# Reading a nanobody's interface with a CinA domain

The target is a CinA C-terminal domain-containing protein from Bacteroidales; the sequence here may be a single domain of it.

Target sequence: MKKADVQTRIGILLRERSETLSAAESCTGGQISHLVTMVSGSSSYYLGSVTSYAVAVKEKVLGVPAVTVERFGVVSSEVAAAMAEGVRALTGSTYSVSTTGLAEGGDERYPEGTVWIGACGPAGTRTRIYHCDLGRKGNIRRFARVALEFLEEYILENSK

Starting nanobody (VHH): EVQLLESGGGEVQPGGSLRLSCAASGFTIDDGEMSWYRQAPGKQREWVSEIFPSGITDYAESVKGRFTISRDNAKNTLYLQMSSLRAEDTAVYYCAKDDISELTEASFHWGQGTLVTVKP

Structure prediction before any mutation:
């Protein structure tokens, strides 16, 4: 039997539990939202997303503390966590997922293709770093898929 | 051992068609996401198309409507049907297997590539 896409598996899981999802996207630019909304019936569990591409949107809309951005940089576990927490609080979703990273061009700390992923839910916030080298568009698509795989792992571990 | 072997590249006139194949061994072609990438001389490798285990497909805007990704599960082979080819499509084309099932360490498997040249 063929393995279902991660966005489909998450949808089945959330429907069975009557739970909900939101996302905070930076480097993925809406690709997580795209994958999720491709699933028929996703409106029953997907509340929405914030594309917090600019630092100002992270701070003003998601409530990411300015000192966190200044101290740790926008591509950091700390900012990924704050983004996931912010969108979960804003939307009231059961879970949230976040991405902040470098689809093209590196910074002083991380090479191109680096992403920090956050997942937030009733058991707290977890983060993970991931790296790939696929060019801008490939990186964006891979980051979104890996973020959803991480979210699925989070949800399954919190069913206990 | 995962192996990917591309074929079907060659020279073609503008507006022409080619079909690329990627024979896979060491895994089942529909077990995960499969993709096509391309790299023109002096450029970064760029994503072209993908097919999910479900059979859902997606394409880069530059090739949408001209290229079709597909697979034959019985032959364990990925395809890229290219039509209305343009000079800008000249590149080495690679198939790729996405191996992130455990989230422990992502591993992309690449073929050696097949050259597509669109003549002026």
């Amino acid at each position: 039997m063929k393995k279902a896409d991660v966005q489909t598996r998450i949808g089945i899981l959330l429907r069975e539990r009557s739970e909900t999802l939101s996302a905070a996207e930076s480097c993925t630019g809406g690709q997580i939202s795209h994958l999720v909304t491709m699933v028929s019936g996703s409106s029953s569990y997907y509340l929405g997303s914030v594309t917090s591409y600019a630092v100002a949107v992270k701070e003003k809309v998601l409530g990411v503390p300015a000192v966190t951005v200044e101290r740790f940089g926008v591509v950091s576990s700390e900012v990924a966590a704050a983004m996931a927490e912010g969108v979960r609080a804003l939307t009231g979703s059961t879970y949230s997922v976040s991405t902040t990273g470098l689809a093209e061009g590196g910074d002083e700390r991380y090479p191109e293709g680096t992403v920090w992923i956050g997942a937030c839910g009733p058991a707290g916030t977890r983060t993970r770093i991931y790296h790939c080298d696929l060019g801008r568009k490939g990186n964006i698509r891979r980051f979104a898929r890996v973020a959803l795989e991480f979210l699925e792992e989070y949800i399954l571990e919190n069913s206990k | 051992e995962v192996q990917l072997l591309e074929s079907g590249g060659g020279e073609v006139q503008p507006g022409g068609s080619l079909r690329l194949s990627c024979a896979a061994s060491g895994f089942t072609i529909d077990d995960g996401e499969m993709s096509w990438y391309r790299q023109a001389p002096g450029k970064q490798r760029e994503w072209v198309s993908e097919i999910f285990p479900s059979g859902i497909t997606d394409y880069a805007e530059s090739v949408k409507g001209r290229f079709t990704i597909s697979r034959d599960n019985a032959k364990n082979t990925l395809y890229l049907q290219m039509s209305s080819l343009r000079a800008e499509d000249t590149a080495v084309y690679y198939c790729a297997k996405d191996d992130i099932s455990e989230l422990t360490e992502a591993s992309f498997h690449w073929g050696q590539g097949t050259l597509v040249t669109v003549k002026p």

The site brings together the target's N-terminal segment, a helix bearing His34, Leu35 and Met38, and a stretch of strand, loop and helix from Arg128 to Glu149. Numbering runs sequentially along each chain, without an antibody scheme.

Every structure and binding effect described here is computed, not measured. Each step changes the binder, starting from the best design so far, and is judged against that design.

## Tryptophan in place of Asp58

The starting nanobody has no reliable placement on the target, so Asp58 in CDR2 has no assignable contacts. What does tryptophan do here?

It is computed to be unfavorable, and Asp58 stays. The placement remains uncertain, leaving no contacts to explain the result.

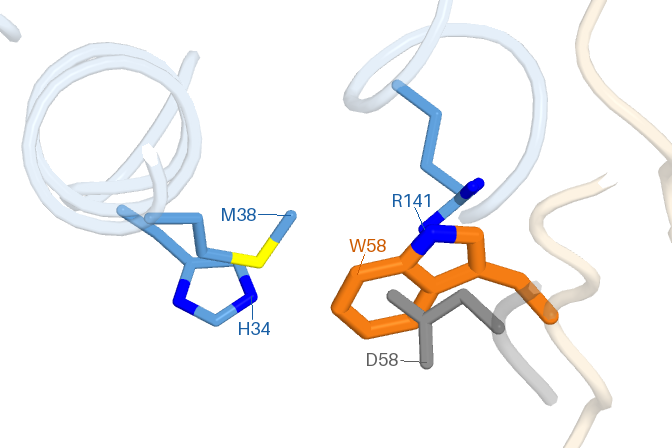
Tryptophan (orange) in place of Asp58 (gray), with target His34, Met38 and Arg141 (blue). Each close-up shows one of several predicted models, with close polar atoms joined by dashes; the discussion ignores those that don't recur across predictions.

## Serine in place of Pro53, valine in place of Ile100

Neither Pro53 in CDR2 nor Ile100 in CDR3 has known partners. How do serine and valine fare?

The design is predicted to bind far more tightly, and both substitutions are kept. Ser53 hydrogen-bonds to target Asp5 through both backbone and side chain, while Val100 rests against target Glu149. Proline lacks both an amide hydrogen and a hydroxyl, which may explain the gain, though this step alone cannot divide the credit.

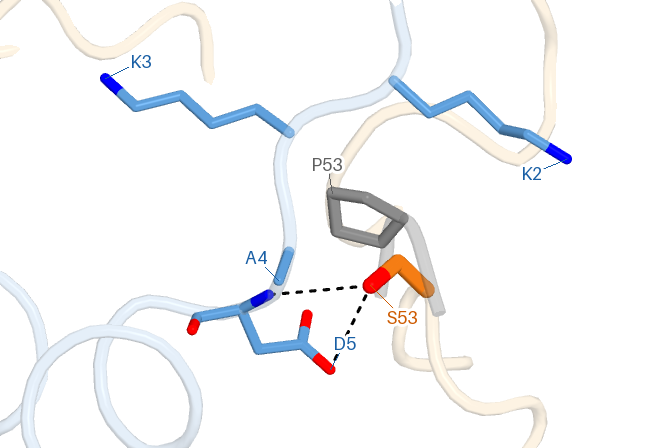
Serine in place of Pro53, with target Lys2 through Asp5.

## Asparagine in place of Ser53, threonine in place of Ile56

Ser53 bonds to target Asp5, and Ile56, also in CDR2, lies against target Met38. What follows from asparagine and threonine?

The pair is predicted to destabilize the complex and is dropped. Asn53 keeps the backbone bond to Asp5, but its side chain bonds to the target Lys3 backbone, a contact that binder Asp31 loses. Thr56 still meets Met38. Either the rearranged bonds or threonine's smaller nonpolar surface could be responsible.

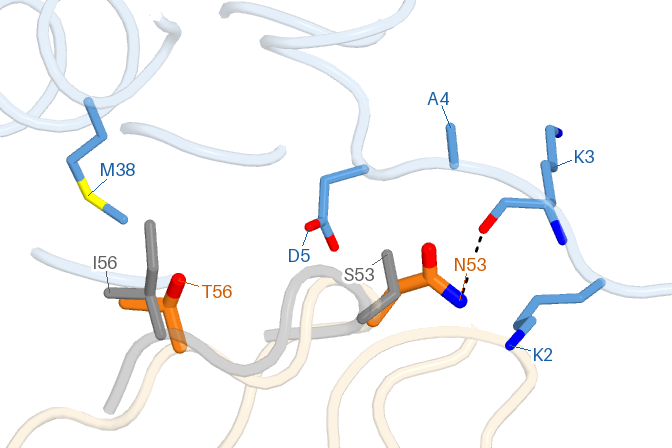
Asparagine in place of Ser53 and threonine in place of Ile56, with target Lys3, Asp5 and Met38.

## Glutamate in place of Asp98

Asp98 in CDR3 forms salt bridges with target Arg142 and Arg145. Does lengthening it to glutamate matter?

The substitution is predicted to be deleterious, so aspartate remains. Glu98 engages only Arg142, although binder Glu50 gains packing against target Arg141. With the charge unchanged, the extra length probably fits less comfortably.

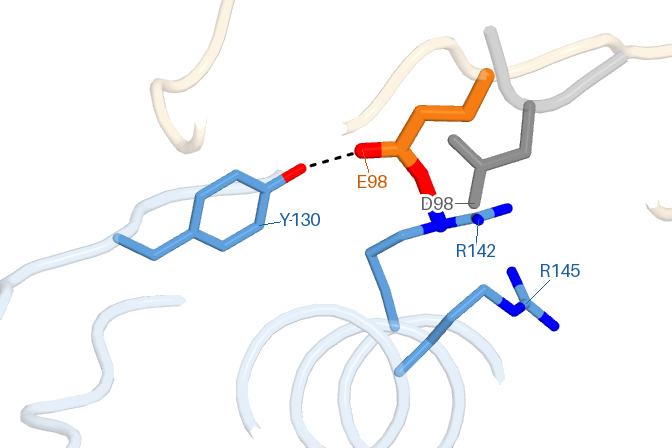
Glutamate in place of Asp98, with target Tyr130, Arg142 and Arg145.

## Tyrosine in place of Phe52, glutamate in place of Asp98

Phe52 in CDR2 contacts target Asp5, Leu35 and Met38, while Asp98 bridges target Arg142 and Arg145. What if tyrosine accompanies the glutamate?

This combination is computed to be unfavorable and is set aside. Tyr52 retains the ring's contacts and hydrogen-bonds to target Arg141, Glu98 now reaches both arginines, and the binder's Asp99 backbone bonds to Arg142. These contacts do not explain the loss, though glutamate was also costly alone.

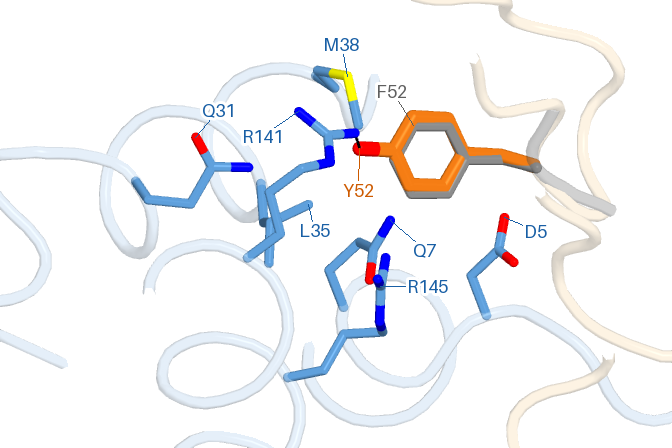
Tyrosine in place of Phe52, with target Asp5, Leu35, Met38 and Arg141.

## Tyrosine in place of Phe52, serine in place of Ala106

Phe52 sits against target Asp5, Leu35 and Met38, and Ala106 in CDR3 grazes target Arg142. What comes of giving each a hydroxyl?

The pair is predicted to be neutral and is not adopted. Tyr52 again bonds to target Arg141, and Ser106 bonds to target Tyr130 and Arg142. The new hydrogen bonds may only repay the cost of taking these groups out of water.

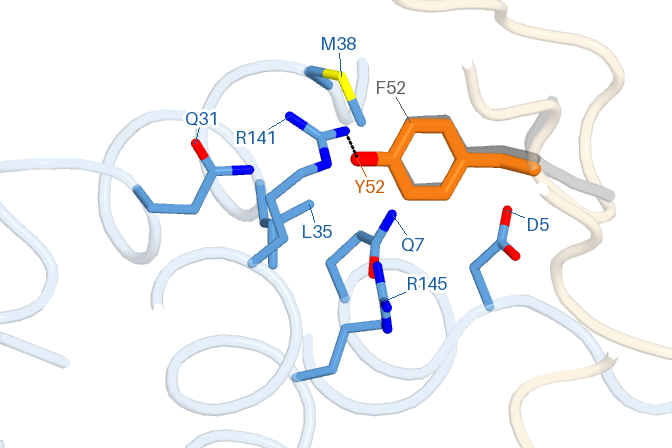
Tyrosine in place of Phe52, with target Leu35, Met38 and Arg141.

## Isoleucine in place of Val100

Val100 touches target Glu149. What does restoring isoleucine do?

Predicted binding is about the same, and valine stays. Ile100 touches target Arg142 as well as Glu149. Because this variant differs from the start only by Ser53, serine appears to account for the earlier large gain.

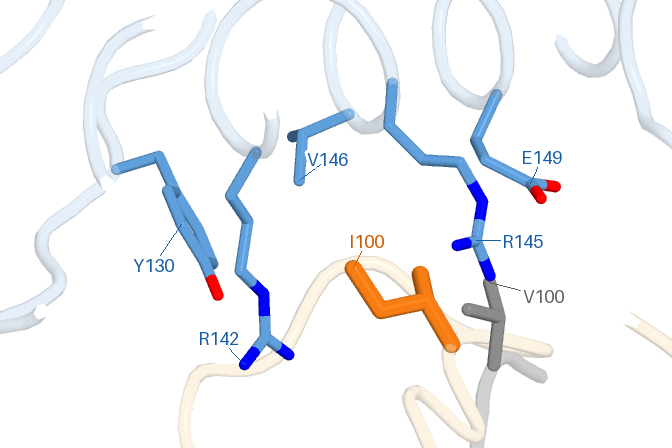
Isoleucine in place of Val100, with target Arg142 and Glu149.

## Tryptophan in place of Asp98, glutamine in place of Ala106

Asp98 pairs with target Arg142 and Arg145, while Ala106 only brushes Arg142. How do the larger tryptophan and glutamine compare?

They are predicted to destabilize the complex greatly, and neither is kept. Trp98 contacts target Arg142 and Val146 and hydrogen-bonds to Glu149. Gln106 finds no lasting partner, and binder Trp47 loses target Lys137. The new packing probably cannot make up for the missing salt bridges.

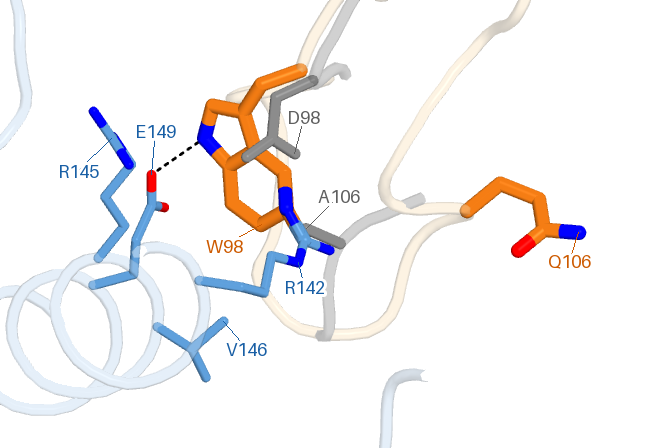
Tryptophan in place of Asp98 and glutamine in place of Ala106, with target Arg142, Arg145, Val146 and Glu149.

## Leucine in place of Asp98, glycine in place of Ala106

With Asp98 bridging the same target arginines and Ala106 at the edge of contact, what happens with leucine and glycine?

The design is predicted to bind far more weakly and is discarded. It no longer settles reliably on the target. Losing the charge at 98 is again a plausible cause, though glycine may also loosen CDR3.

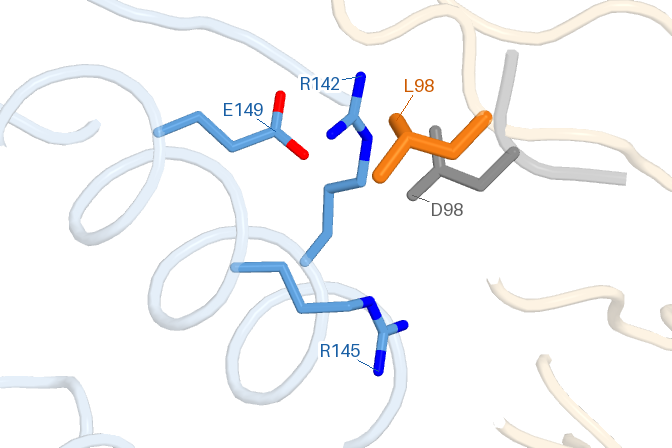
Leucine in place of Asp98, with target Arg142, Arg145 and Glu149.

## Glycine in place of Asp31, aspartate in place of Glu50

Asp31 in CDR1 touches target Lys2 and bonds to the Lys3 backbone; Glu50 in CDR2 forms a salt bridge with target Arg141. What is the effect of shrinking them to glycine and aspartate?

The change is computed to be unfavorable, so both originals remain. Asp50 keeps the bridge, but Gly31 only skims the target's N-terminus, and binder Asp30 loses Lys2. A looser hold there is a likely cause, although position 50 may contribute.

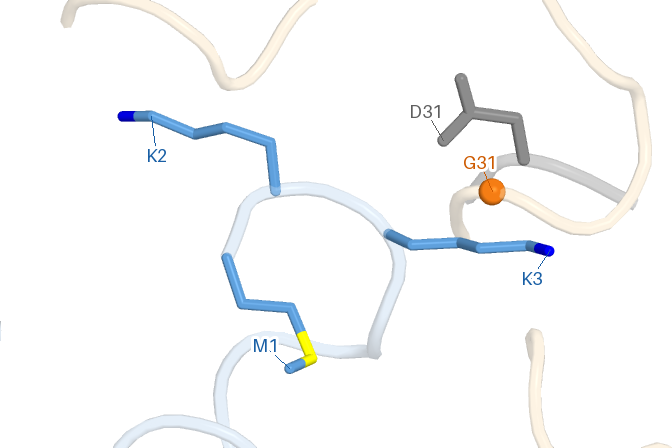
Glycine in place of Asp31, with target Met1, Lys2 and Lys3.

## Tyrosine in place of Phe52, isoleucine in place of Phe108

Phe52 meets target Asp5, Leu35 and Met38, and Phe108 in CDR3 meets target Leu134 and Arg142. How do tyrosine and isoleucine perform?

Together they are predicted to stabilize the complex, and both are carried forward. Tyr52 adds its bond to target Arg141, while Ile108 keeps phenylalanine's partners. Binder Asp58 and Thr104 gain packing against target Arg141 and Arg128, respectively. Earlier Tyr52 pairs brought no gain, hinting that isoleucine fits better, but neither substitution is tested alone.

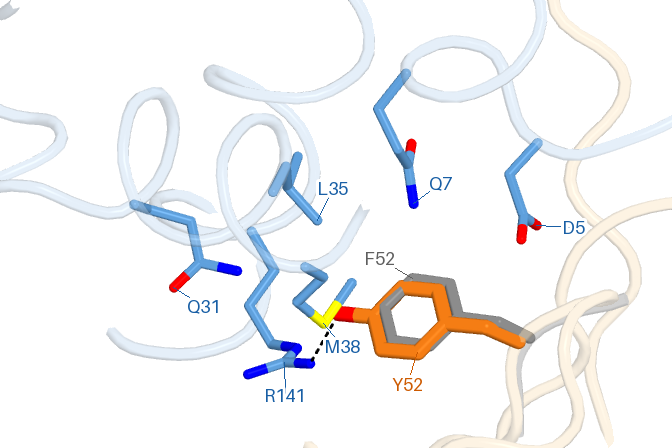
Tyrosine in place of Phe52, with target Asp5, Leu35, Met38 and Arg141.

## Aspartate in place of Glu33

Glu33 in CDR1 forms a salt bridge with target Arg145 but lies near the like charge of target Asp5. What does a shorter acid do?

Aspartate is predicted to be strongly deleterious and is rejected. No dependable placement remains. Perhaps the shorter chain reaches Arg145 poorly while still repelling Asp5.

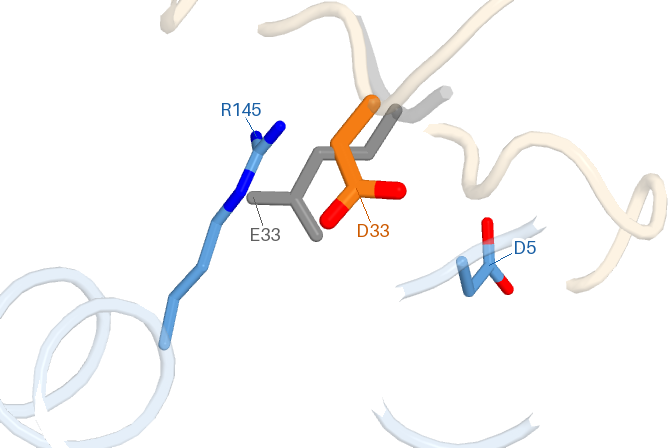
Aspartate in place of Glu33, with target Asp5 and Arg145.

## Tyrosine in place of Glu50, glutamate in place of Ile108

Glu50 pairs with target Arg141, and Ile108 lies against target Leu134 and Arg142. What results from tyrosine and glutamate?

The pair is computed to be highly unfavorable and is dropped. The binder's placement becomes uncertain. Removing a salt bridge and putting a charge beside Leu134 could each do harm.

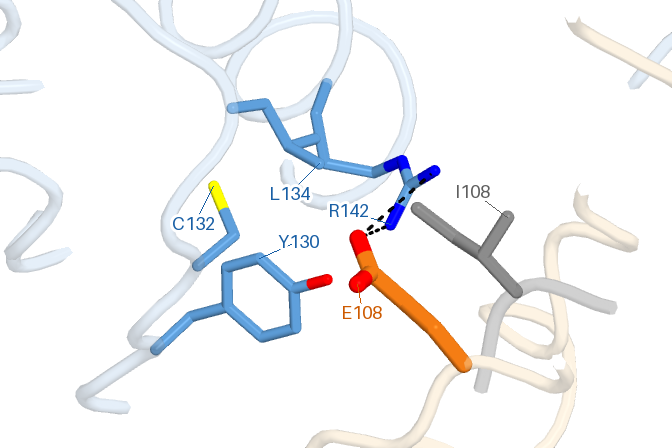
Glutamate in place of Ile108, with target Tyr130, Cys132, Leu134 and Arg142.

## Histidine in place of Phe27, threonine in place of Ile56

Phe27 in CDR1 has no consistent target partner, whereas Ile56 touches target Met38. How do the more polar histidine and threonine fare?

This design is predicted to bind more weakly and is not kept. His27 also lacks a partner, Thr56 scarcely reaches Met38, and CDR3 contacts shift from target Arg128 to Cys132 and Val146. Both Thr56 designs lose ground, suggesting that Met38 prefers a nonpolar neighbor, though each carries another substitution.

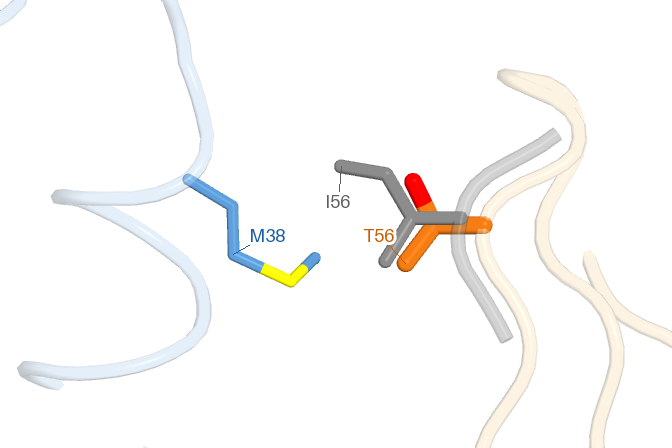
Threonine in place of Ile56, with target Met38.

## Proline in place of Glu33

Glu33 still bridges to target Arg145 while lying close to target Asp5. What happens with proline?

Proline is predicted to be beneficial and joins the best design so far. Pro33 rests against Arg145 without a salt bridge, while binder Asp31 and Thr104 lose some packing. Relief of the repulsion with Asp5, perhaps with a stiffer loop, may outweigh those losses. Aspartate, which kept the charge, offered neither.

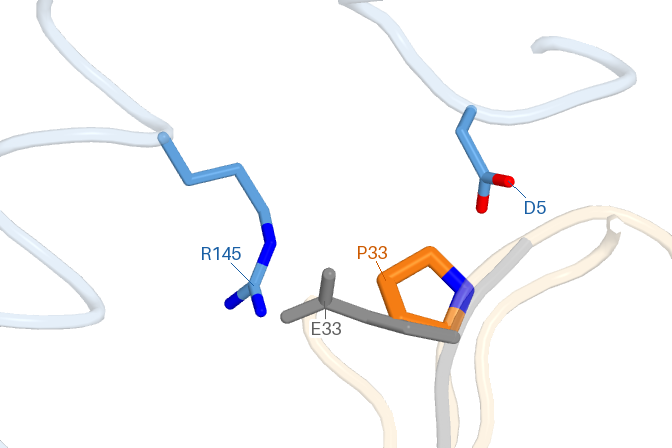
Proline in place of Glu33, with target Asp5 and Arg145.

## Serine in place of Ala106

Ala106 now makes no persistent contact with the target. Does serine alone change anything?

It is predicted to be neutral, so alanine stays. Ser106 again bonds to target Tyr130 and Arg142, probably trading bonds to water for bonds of similar worth.

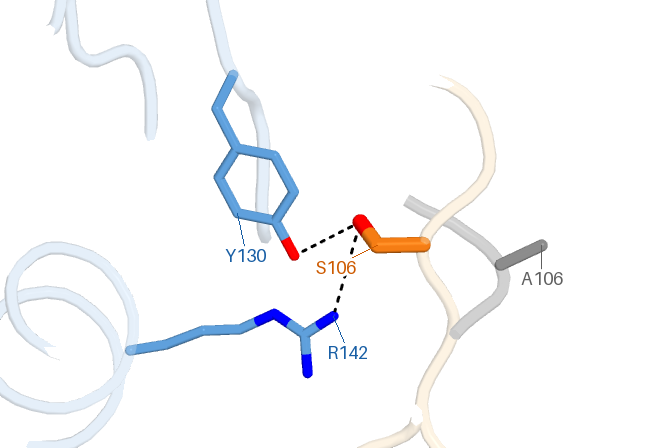
Serine in place of Ala106, with the earlier binder overlaid on the new pose beside target Tyr130 and Arg142.

## Aspartate in place of Gly32, tyrosine in place of Asp99

Gly32 in CDR1 lightly touches target Ala4 and Asp5, and Asp99 in CDR3 contacts target Met1. What do aspartate and tyrosine bring?

They are predicted to destabilize the complex severely and are discarded. Asp32 has no stable partner, and Tyr99 lies against target Lys2. An acid near Asp5 may renew the repulsion, or the loop may need glycine's flexibility, but the tyrosine cannot be ruled out.

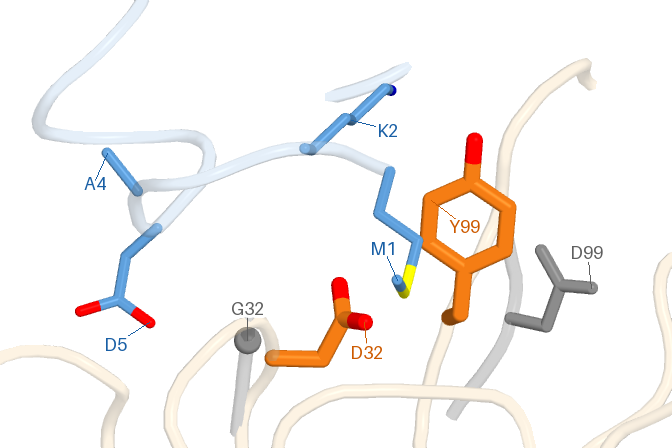
Tyrosine in place of Asp99 and aspartate in place of Gly32, with target Met1, Lys2, Ala4 and Asp5.

## Glutamate in place of Asp58

Asp58 forms a salt bridge with target Arg141. What does a longer acid do here?

Glutamate is computed to be favorable and is kept. Glu58 preserves the bridge and adds packing and a hydrogen bond with target His34. The extra methylene probably lets it reach both partners.

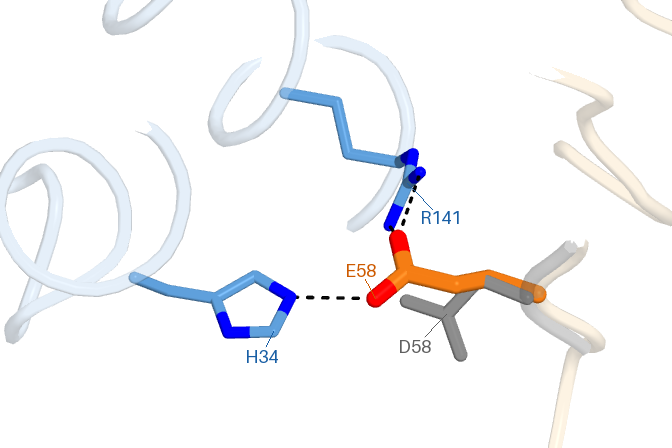
Glutamate in place of Asp58, with target His34 and Arg141.

## What this target wants from a binder

Best design overall: EVQLLESGGGEVQPGGSLRLSCAASGFTIDDGPMSWYRQAPGKQREWVSEIYSSGITEYAESVKGRFTISRDNAKNTLYLQMSSLRAEDTAVYYCAKDDVSELTEASIHWGQGTLVTVKP

It carries Pro33, Tyr52, Ser53, Glu58, Val100 and Ile108. It is predicted to bind far more tightly than the start, with a confidently modelled interface.

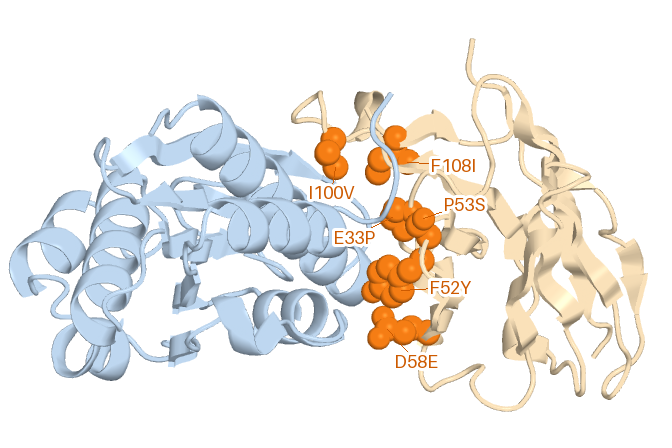
The whole final complex, with the target pale blue, the binder pale orange and side chains that differ from the start as orange spheres.

The predictions favor acids of suitable length facing the target's arginines: binder Asp98 for Arg142 and Arg145, Glu50 for Arg141 and Arg145, and Glu58 for Arg141 and nearby His34. Around target Asp5 they favor uncharged binder residues, above all the hydrogen-bonding Ser53, along with Pro33. Binder Asp31 holds the adjacent target Lys3 and Ala4.

Nonpolar contacts complete the modelled interface. Binder Tyr52 and Ile56 cover target Met38, Ile108 joins framework Tyr37 and Trp110 around target Leu134, and either valine or isoleucine serves at binder position 100.

The predictions disfavor lengthening Asp98 and placing an acid, especially aspartate, at 33. Paired substitutions argue, less directly, against removing the charge at 50 or 98, making 56 or 108 polar, and putting an acid at 32. An added hydrogen bond, as serine at 106 shows, need not improve predicted binding.